A phenylalanine held in a loop, with an arginine just before it and an aspartate two places after, gives this site its character: a greasy ring between opposite charges. It belongs to an anti-sigma factor antagonist from Micromonosporaceae, a member of a family that regulates transcription by binding anti-sigma factors. The binder is a 79-residue miniprotein.

Target sequence: MAHFEARTSTTPGRIVVTLTGECDLAAQPELTGVLSAAVRAAPVVVVDVGGLRFLDSTGLHGLVTAHQEARASGRHLYAVNAAGPVATVLDITGIGNLLRPPADDPRLAG
Starting binder sequence: MSEEEKEKLKERIKRRLIQEKLLKVVKQVKNVKDLDEVLKKGIKKIAKEGGLPEEEVEKYVEEEKPSLKAIIKVIREEQ

In silico complex, binder last:
């Protein structure tokens, strides 16, 4: 029912952040706050984008910024479960490859 | 569906169409300094292809431009 929602789940050695709804300009404060907190709290953050029905350049910017924050601290942030329009956006920009989990050996086609 | 919900859905569909075409245009930008020129041409193309007023497309592009610049810098300058 909310326009956008970010929920966290902690497991040993990682945090999973599950995103639902529309990840756009209105989502930016919650997205950036949740991801920054997750990156600071665990060596690995996995962002599950399978529940998003929309992702624009503002949402992409938030993901990239969190990835850069993680990398600057020797940590990792990945995105998983992209589908539909979200997968298309990640494929077009190449950001899907930037955020790919390291133990995954996919022949990616967006 | 309420009238407000119908308008939100129409706006979401329009944003999705514009965003997909916009990212394809921006994907080819080699240098962030060229972005403004590429976007001016892209707005005309997107509006024509989508059957939308140029002013409306330009509004969406201006909203997205700061993020587009940031995305380009990360992808191109870190490669």
């Amino acid at each position: 029912m909310a326009h956008f929602e970010a929920r966290t789940s902690t497991t040993p050695g990682r945090i999973v952040v599950t995103l639902t709804g529309e990840c756009d300009l209105a989502a930016q404060p919650e997205l950036t706050g949740v991801l920054s907190a997750a990156v600071r709290a665990a060596p690995v953050v996995v962002v599950d984008v399978g529940g998003l029905r929309f992702l624009d350049s503002t949402g992409l910017h938030g993901l990239v910024t969190a990835h850069q924050e993680a990398r600057a601290s020797g940590r990792h942030l990945y995105a998983v479960n992209a589908a539909g329009p979200v997968a298309t956006v990640l494929d077009i920009t190449g950001i899907g490859n930037l955020l790919r989990p390291p133990a995954d050996d996919p022949r990616l086609a967006g | 569906m309420s009238e407000e919900e119908k308008e939100k859905l129409k706006e979401r569909i329009k944003r999705r169409l514009i965003q997909e075409k916009l990212l394809k245009v921006v994907k080819q930008v080699k240098n962030v300094k060229d972005l403004d020129e590429v976007l001016k041409k892209g707005i005309k193309k997107i509006a024509k292809e989508g059957g939308l007023p140029e002013e409306e497309v330009e509004k969406y592009v201006e909203e997205e431009k700061p993020s587009l610049k940031a995305i380009i810098k990360v992808i191109r300058e870190e490669q």

That phenylalanine is the target's F54, between R53 and D56. Nearby lie the acidic E22, the polar S57 and T58, and a greasier stretch that includes L60, V64, V89 and I92. The starting binder lays two helices here. On helix 1, R12 pairs with E22, R15 with D56, and L23 meets V89 and T93. On helix 3, E64, S67, L68 and I71 gather around S57. Each round tests substitutions on the baseline, the best design so far. Every verdict on binding rests on a predicted score for the interface, and the structures are computed too; nothing here is measured.

The first round makes the substitution S67L on helix 3. It ranks lower, so the starting design remains the baseline. The binder's S67 touches the target's S57 and H61 and hydrogen-bonds to H61; L67 keeps only the contact with H61. Leucine cannot hydrogen-bond through its side chain, which probably suits this polar patch less well.

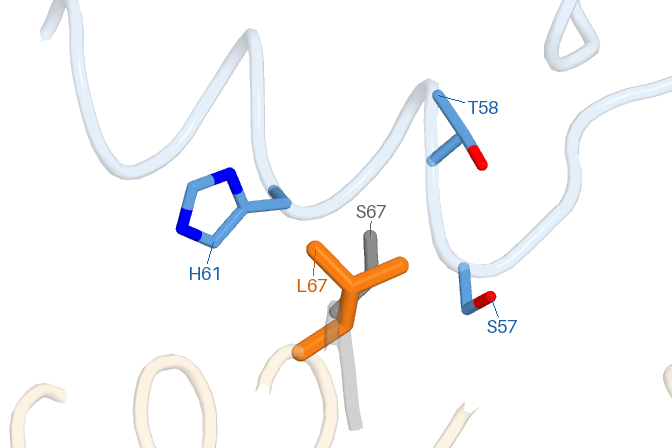
Close-up of S67L with the target's S57, T58 and H61; the old side chain is gray, the new one orange and the target's residues blue. The close-ups each come from a single predicted structure, whose polar contacts are dashed; the text counts only contacts that most of the models share.

Round two tries A70L, one helical turn or so further along helix 3. Predicted binding is about the same, and the baseline stays put. A70 rests against the target's H61, and L70 does too while also reaching V64. The added greasy contact is sensible chemistry, but it brings no visible gain, and the contacts don't say why.

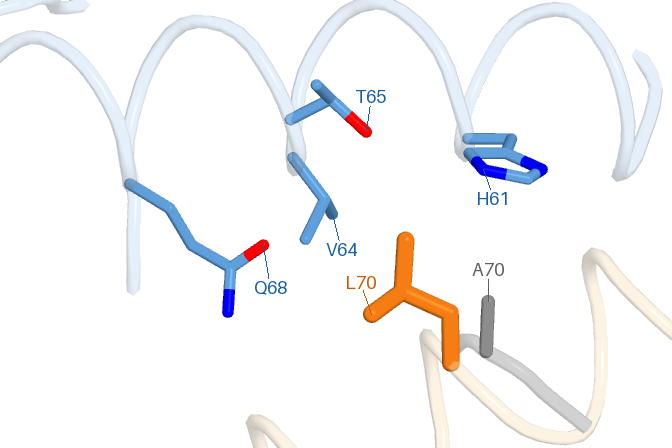
Close-up of A70L with the target's H61, V64, T65 and Q68.

Round three pairs two helix 1 substitutions, L9E and E20I. Together they rank higher, and the pair becomes the new baseline. Residue 9 has no steady contact with the target before or after. Residue 20 touches the target's T88 both as glutamate and as isoleucine. Isoleucine may suit this contact better because it buries no charge, but the two changes were never separated, so neither can claim the gain.

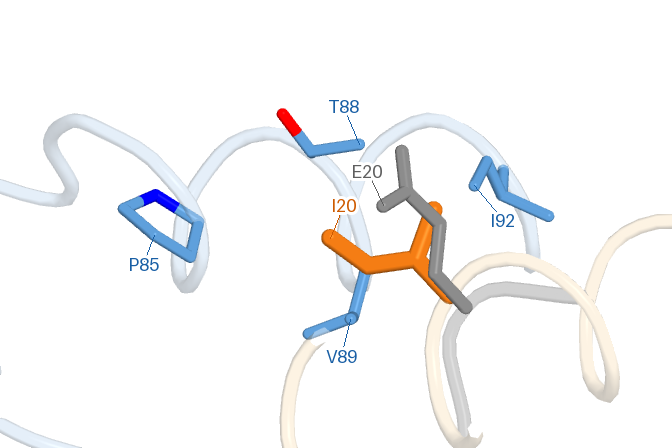
Close-up of E20I with the target's P85, T88, V89 and I92.

Round four substitutes R12N near the start of helix 1. The variant is less likely to bind, by the model, and the baseline holds. R12 lies against the target's E22 and R53, forming a salt bridge with E22 despite the like charge of R53. N12 has no steady contact with the target at all. Asparagine is short and uncharged, so it plausibly loses both the reach and the pairing.

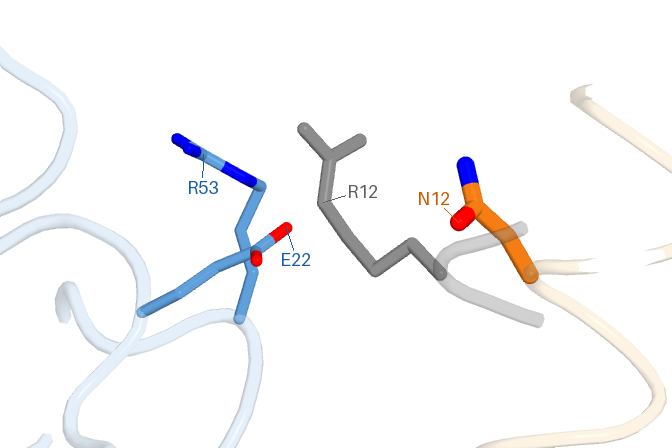
Close-up of R12N with the target's E22 and R53.

Round five swaps a charge for a large ring: R15W, also on helix 1. Predicted binding is weaker, and the substitution is dropped. In the baseline, R15 forms salt bridges with the target's E22 and D24 and rests on F54. W15 makes only a faint contact with F54. An aromatic pair might look attractive on paper, but tryptophan has no positive charge to offer the two acids, which likely costs more.

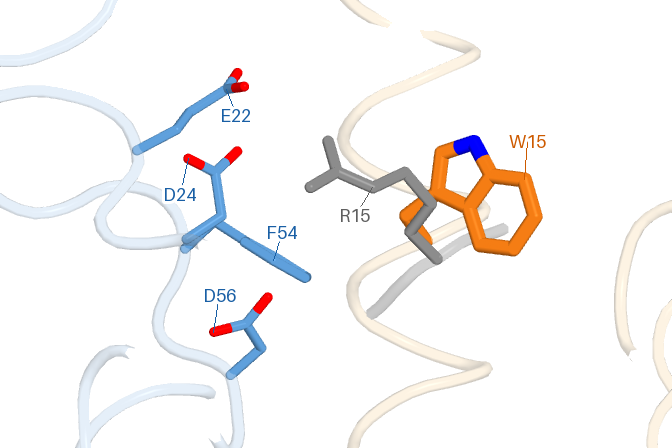
Close-up of R15W with the target's E22, D24, F54 and D56.

Round six places a lysine on helix 3 with L68K. It ranks far lower, and the baseline is unchanged. L68 sits against the target's S57. With K68 the model no longer settles on a trustworthy placement of the binder, so there are no new contacts to interpret. A charged side chain probably fits poorly where a greasy one had been packed.

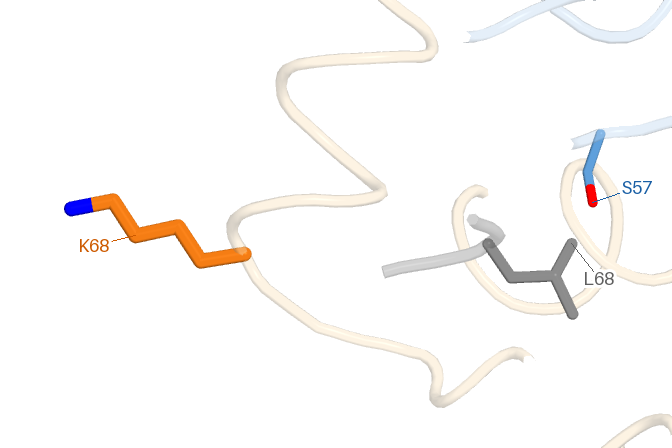
Close-up of L68K, with the variant laid onto the earlier design's pose, and the target's S57.

Round seven returns to position 12 with R12M. This design ranks higher and becomes the baseline. The arginine's salt bridge with the target's E22 disappears, as does its like-charge proximity to R53. M12 still touches E22 and now meets F54. Unlike the asparagine tried earlier, methionine is long and greasy, which may be what lets it keep a useful contact here without any charge.

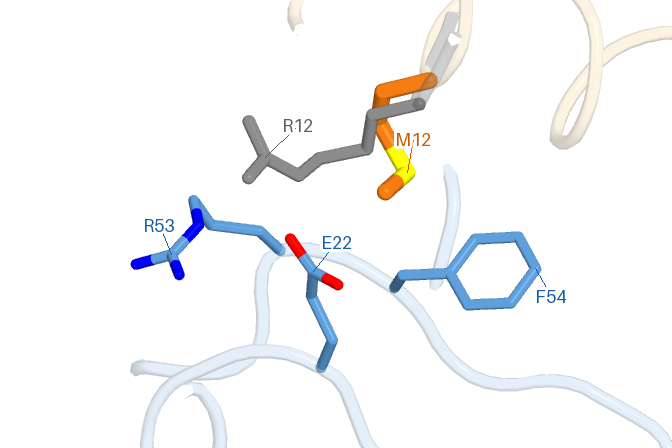
Close-up of R12M with the target's E22, R53 and F54.

Round eight makes R16Q, one turn along helix 1 from position 12. Predicted binding comes out weaker, and arginine stays. Both side chains rest on the target's F54 and P85, but R16 also hydrogen-bonds to the backbone of R53, and Q16 does not. Losing that bond is a reasonable explanation, at least in this version of the binder.

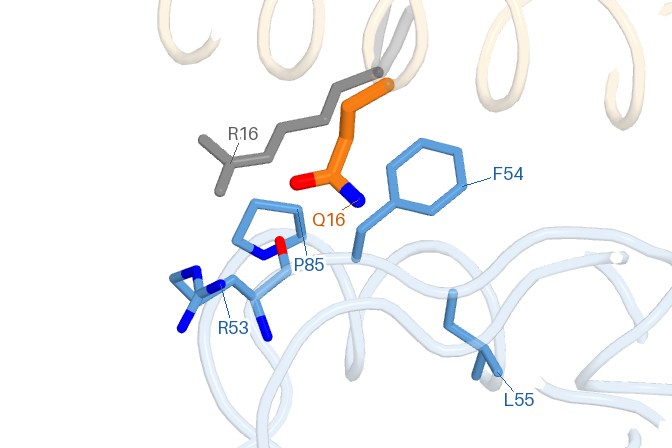
Close-up of R16Q with the target's R53, F54, L55 and P85.

Round nine enlarges a greasy side chain with L23F, in the middle of helix 1. The model rates it far less likely to bind, so L23 is kept. F23 holds the old contacts with the target's V89 and T93 and adds S57 and L60. Elsewhere, R15 loses its salt bridge with D24, K27 its contact with I92, and I75 its contact with T93. The bulkier ring may disturb the fit around it, since its own contacts only increase.

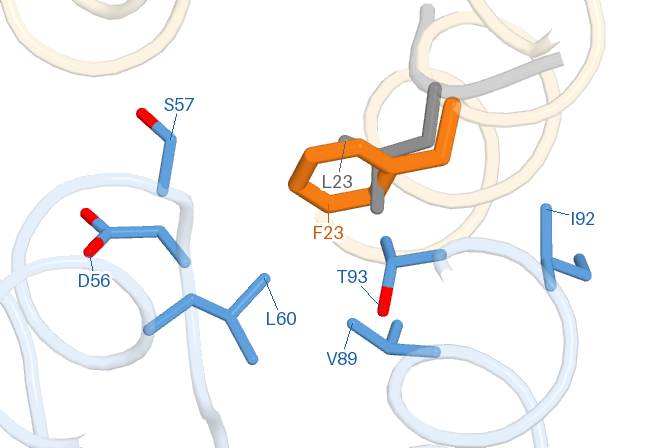
Close-up of L23F with the target's D56, S57, L60, V89, I92 and T93.

Round ten brings a ring to position 19 with Q19F. The result ranks far lower and is set aside. Q19 touches the target's F54 and D56; F19 keeps both and adds S57 and V89. Meanwhile R15 loses its contact with F54 and its salt bridge with D24, and E64 no longer rests on D56. Once more, size is the likeliest problem, though that is an inference.

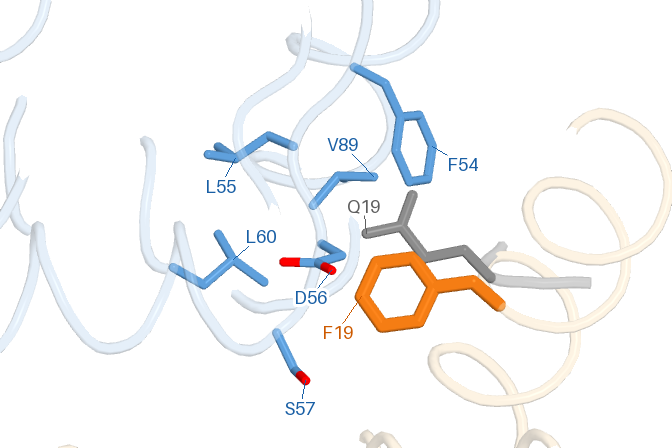
Close-up of Q19F with the target's F54, L55, D56, S57, L60 and V89.

Round eleven tries Q19I at the same position. Here predicted binding is stronger, and I19 joins the baseline. Isoleucine keeps the glutamine's contacts with the target's F54 and D56 and adds none. R15 again gives up F54 and D24, so those losses alone cannot account for the phenylalanine's poor result. A greasy side chain smaller than phenylalanine may simply suit the space beside F54.

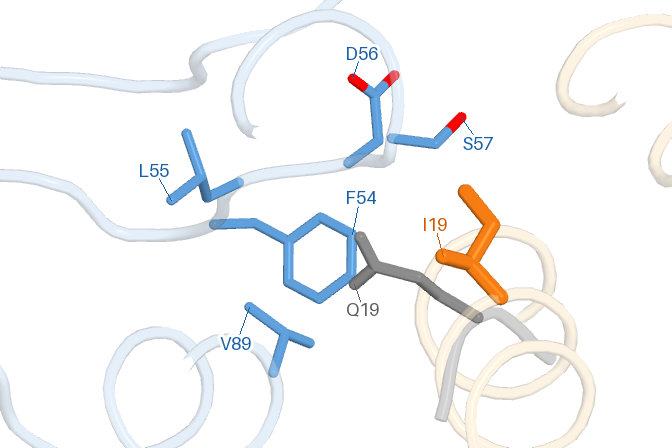
Close-up of Q19I with the target's F54, L55, D56, S57 and V89.

Round twelve substitutes R16F. It falls far down the ranking, and R16 remains. In the current baseline R16 pairs with the target's E22, lies near the like-charged R53 and rests on F54. With F16 the model gives no reliable placement, so its contacts cannot be read. Phenylalanine can neither pair with E22 nor form side-chain hydrogen bonds, which may matter at this polar edge.

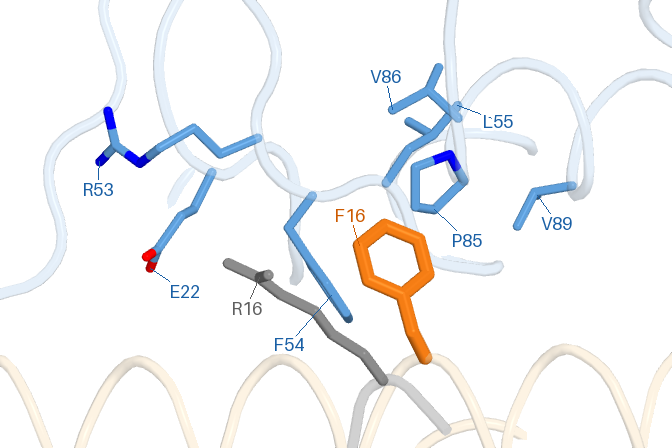
Close-up of R16F with the target's E22, R53, F54, L55, P85, V86 and V89.

Round thirteen revisits helix 3 with S67H. By the model it is far less likely to bind, and serine stays. Locally the histidine looks busy: S67 touches only the target's S57 in this baseline, while H67 touches S57 and T58 and hydrogen-bonds to H61. On helix 1, however, M12 loses E22, and R15 loses both its contact and its salt bridge with D56. The larger side chain may be shifting the binder.

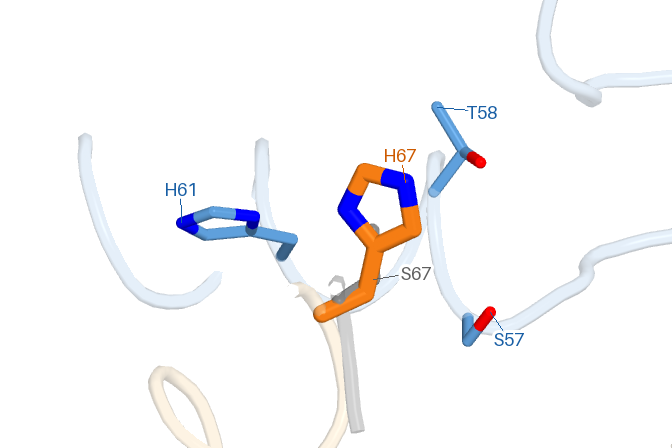
Close-up of S67H with the target's S57, T58 and H61.

Round fourteen repeats R16Q, now in a baseline that carries I19. This time it ranks higher, and Q16 is carried forward. The arginine's salt bridge with the target's E22 goes, along with its closeness to R53. Q16 rests on F54 and P85 and hydrogen-bonds to the backbone of L55, a bond absent from the earlier attempt. That bond may explain the reversal, and it shows that a substitution's value can depend on its neighbors.

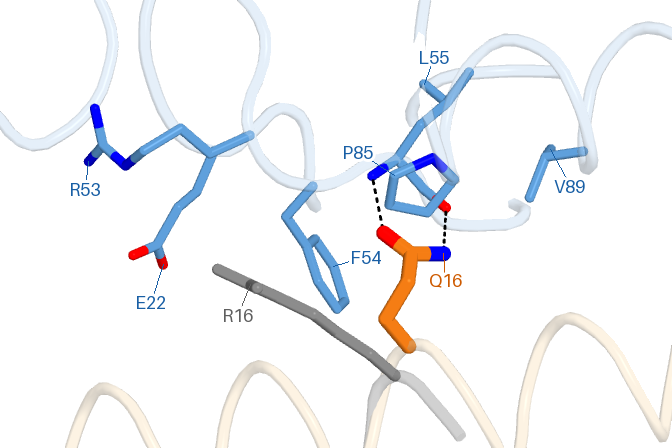
Close-up of R16Q with the target's E22, R53, F54, L55, P85 and V89.

Round fifteen combines four substitutions: M12R and K24R on helix 1, E64Q and E78Q on helix 3. The set ranks higher and becomes the baseline. R12 regains the salt bridge with the target's E22 and still touches R53 and F54. R24 stays on I92, as K24 did. Q64 hydrogen-bonds to D56 and S57, where E64 had placed a like charge beside D56. Q78 meets G94 and L98. Relief of the E64–D56 repulsion is a plausible contributor, but no single change can be credited.

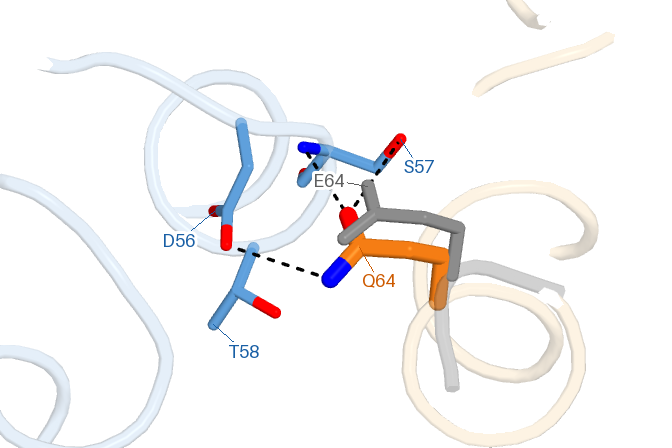
Close-up of E64Q with the target's D56, S57 and T58.

Round sixteen joins Q16N on helix 1 to S67F on helix 3. The pair ranks far lower, and the baseline stands. N16 keeps the hydrogen bond to the backbone of the target's L55 and its contact with F54, but trades P85 for D56. F67 gives up S57 and the hydrogen bond to T58, reaching L25 and Q28 instead, while R12 loses its contacts with E22 and R53. The bulk of F67 may be to blame, but the two were not tested apart.

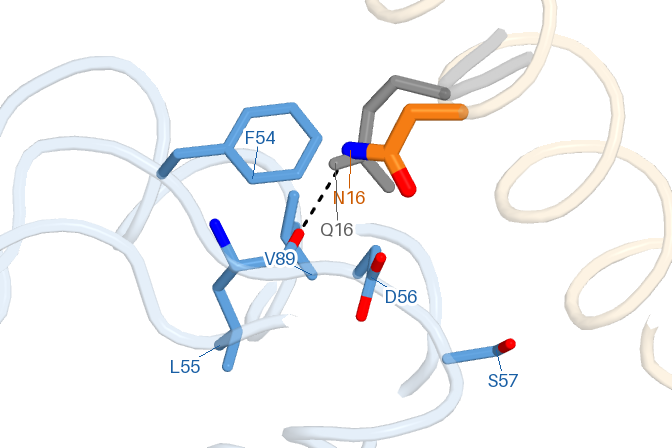
Close-up of Q16N, with the old binder laid onto the new pose, and the target's F54, L55, D56, S57 and V89.

The best design overall is the one from round fifteen, which ranks far higher than the start. It carries L9E, R16Q, Q19I, E20I, K24R, E64Q and E78Q, with arginine back at position 12.

Final binder sequence: MSEEEKEKEKERIKRQLIIIKLLRVVKQVKNVKDLDEVLKKGIKKIAKEGGLPEEEVEKYVEEQKPSLKAIIKVIREQQ

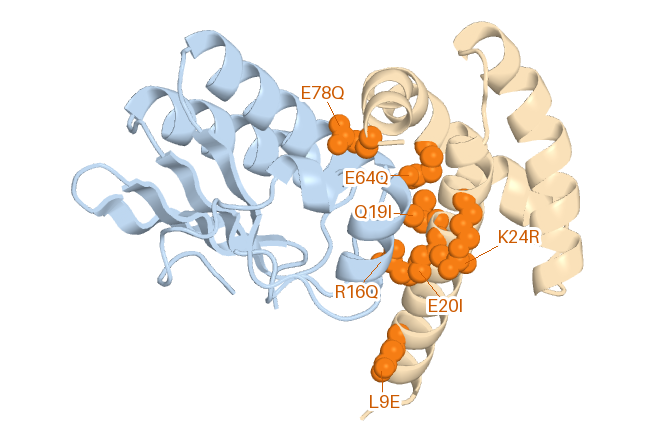
The whole final complex, with the target in pale blue, the binder in pale orange and the side chains that differ from the start as orange spheres.

What this target wants, as far as the predictions go, is a binder that treats its two helices differently. On helix 1, position 12 favors a long side chain that reaches E22 and F54: methionine and arginine both appear in improved designs, while short asparagine loses contact. Position 15 favors arginine over tryptophan, beside the acids E22, D24 and D56. Position 16 favors a polar side chain, with glutamine preferred only once isoleucine is at 19; phenylalanine fails there, and asparagine remains unresolved. Position 19 favors isoleucine over glutamine, and both over phenylalanine. Position 23 favors leucine over phenylalanine. Isoleucine at 20 and arginine at 24 came with other changes, so their own worth is uncertain.

On helix 3, position 67 favors small, polar serine beside S57 and H61: leucine and histidine both rank lower, as does phenylalanine in its joint test. Position 68 favors leucine over lysine, and position 70 accepts alanine or leucine about equally. Near D56, neutral glutamine at 64 is a sensible choice over glutamate, though its effect was never isolated. Above all, the predictions caution against adding bulk just to collect contacts: several larger side chains touch more of the target and still rank far lower.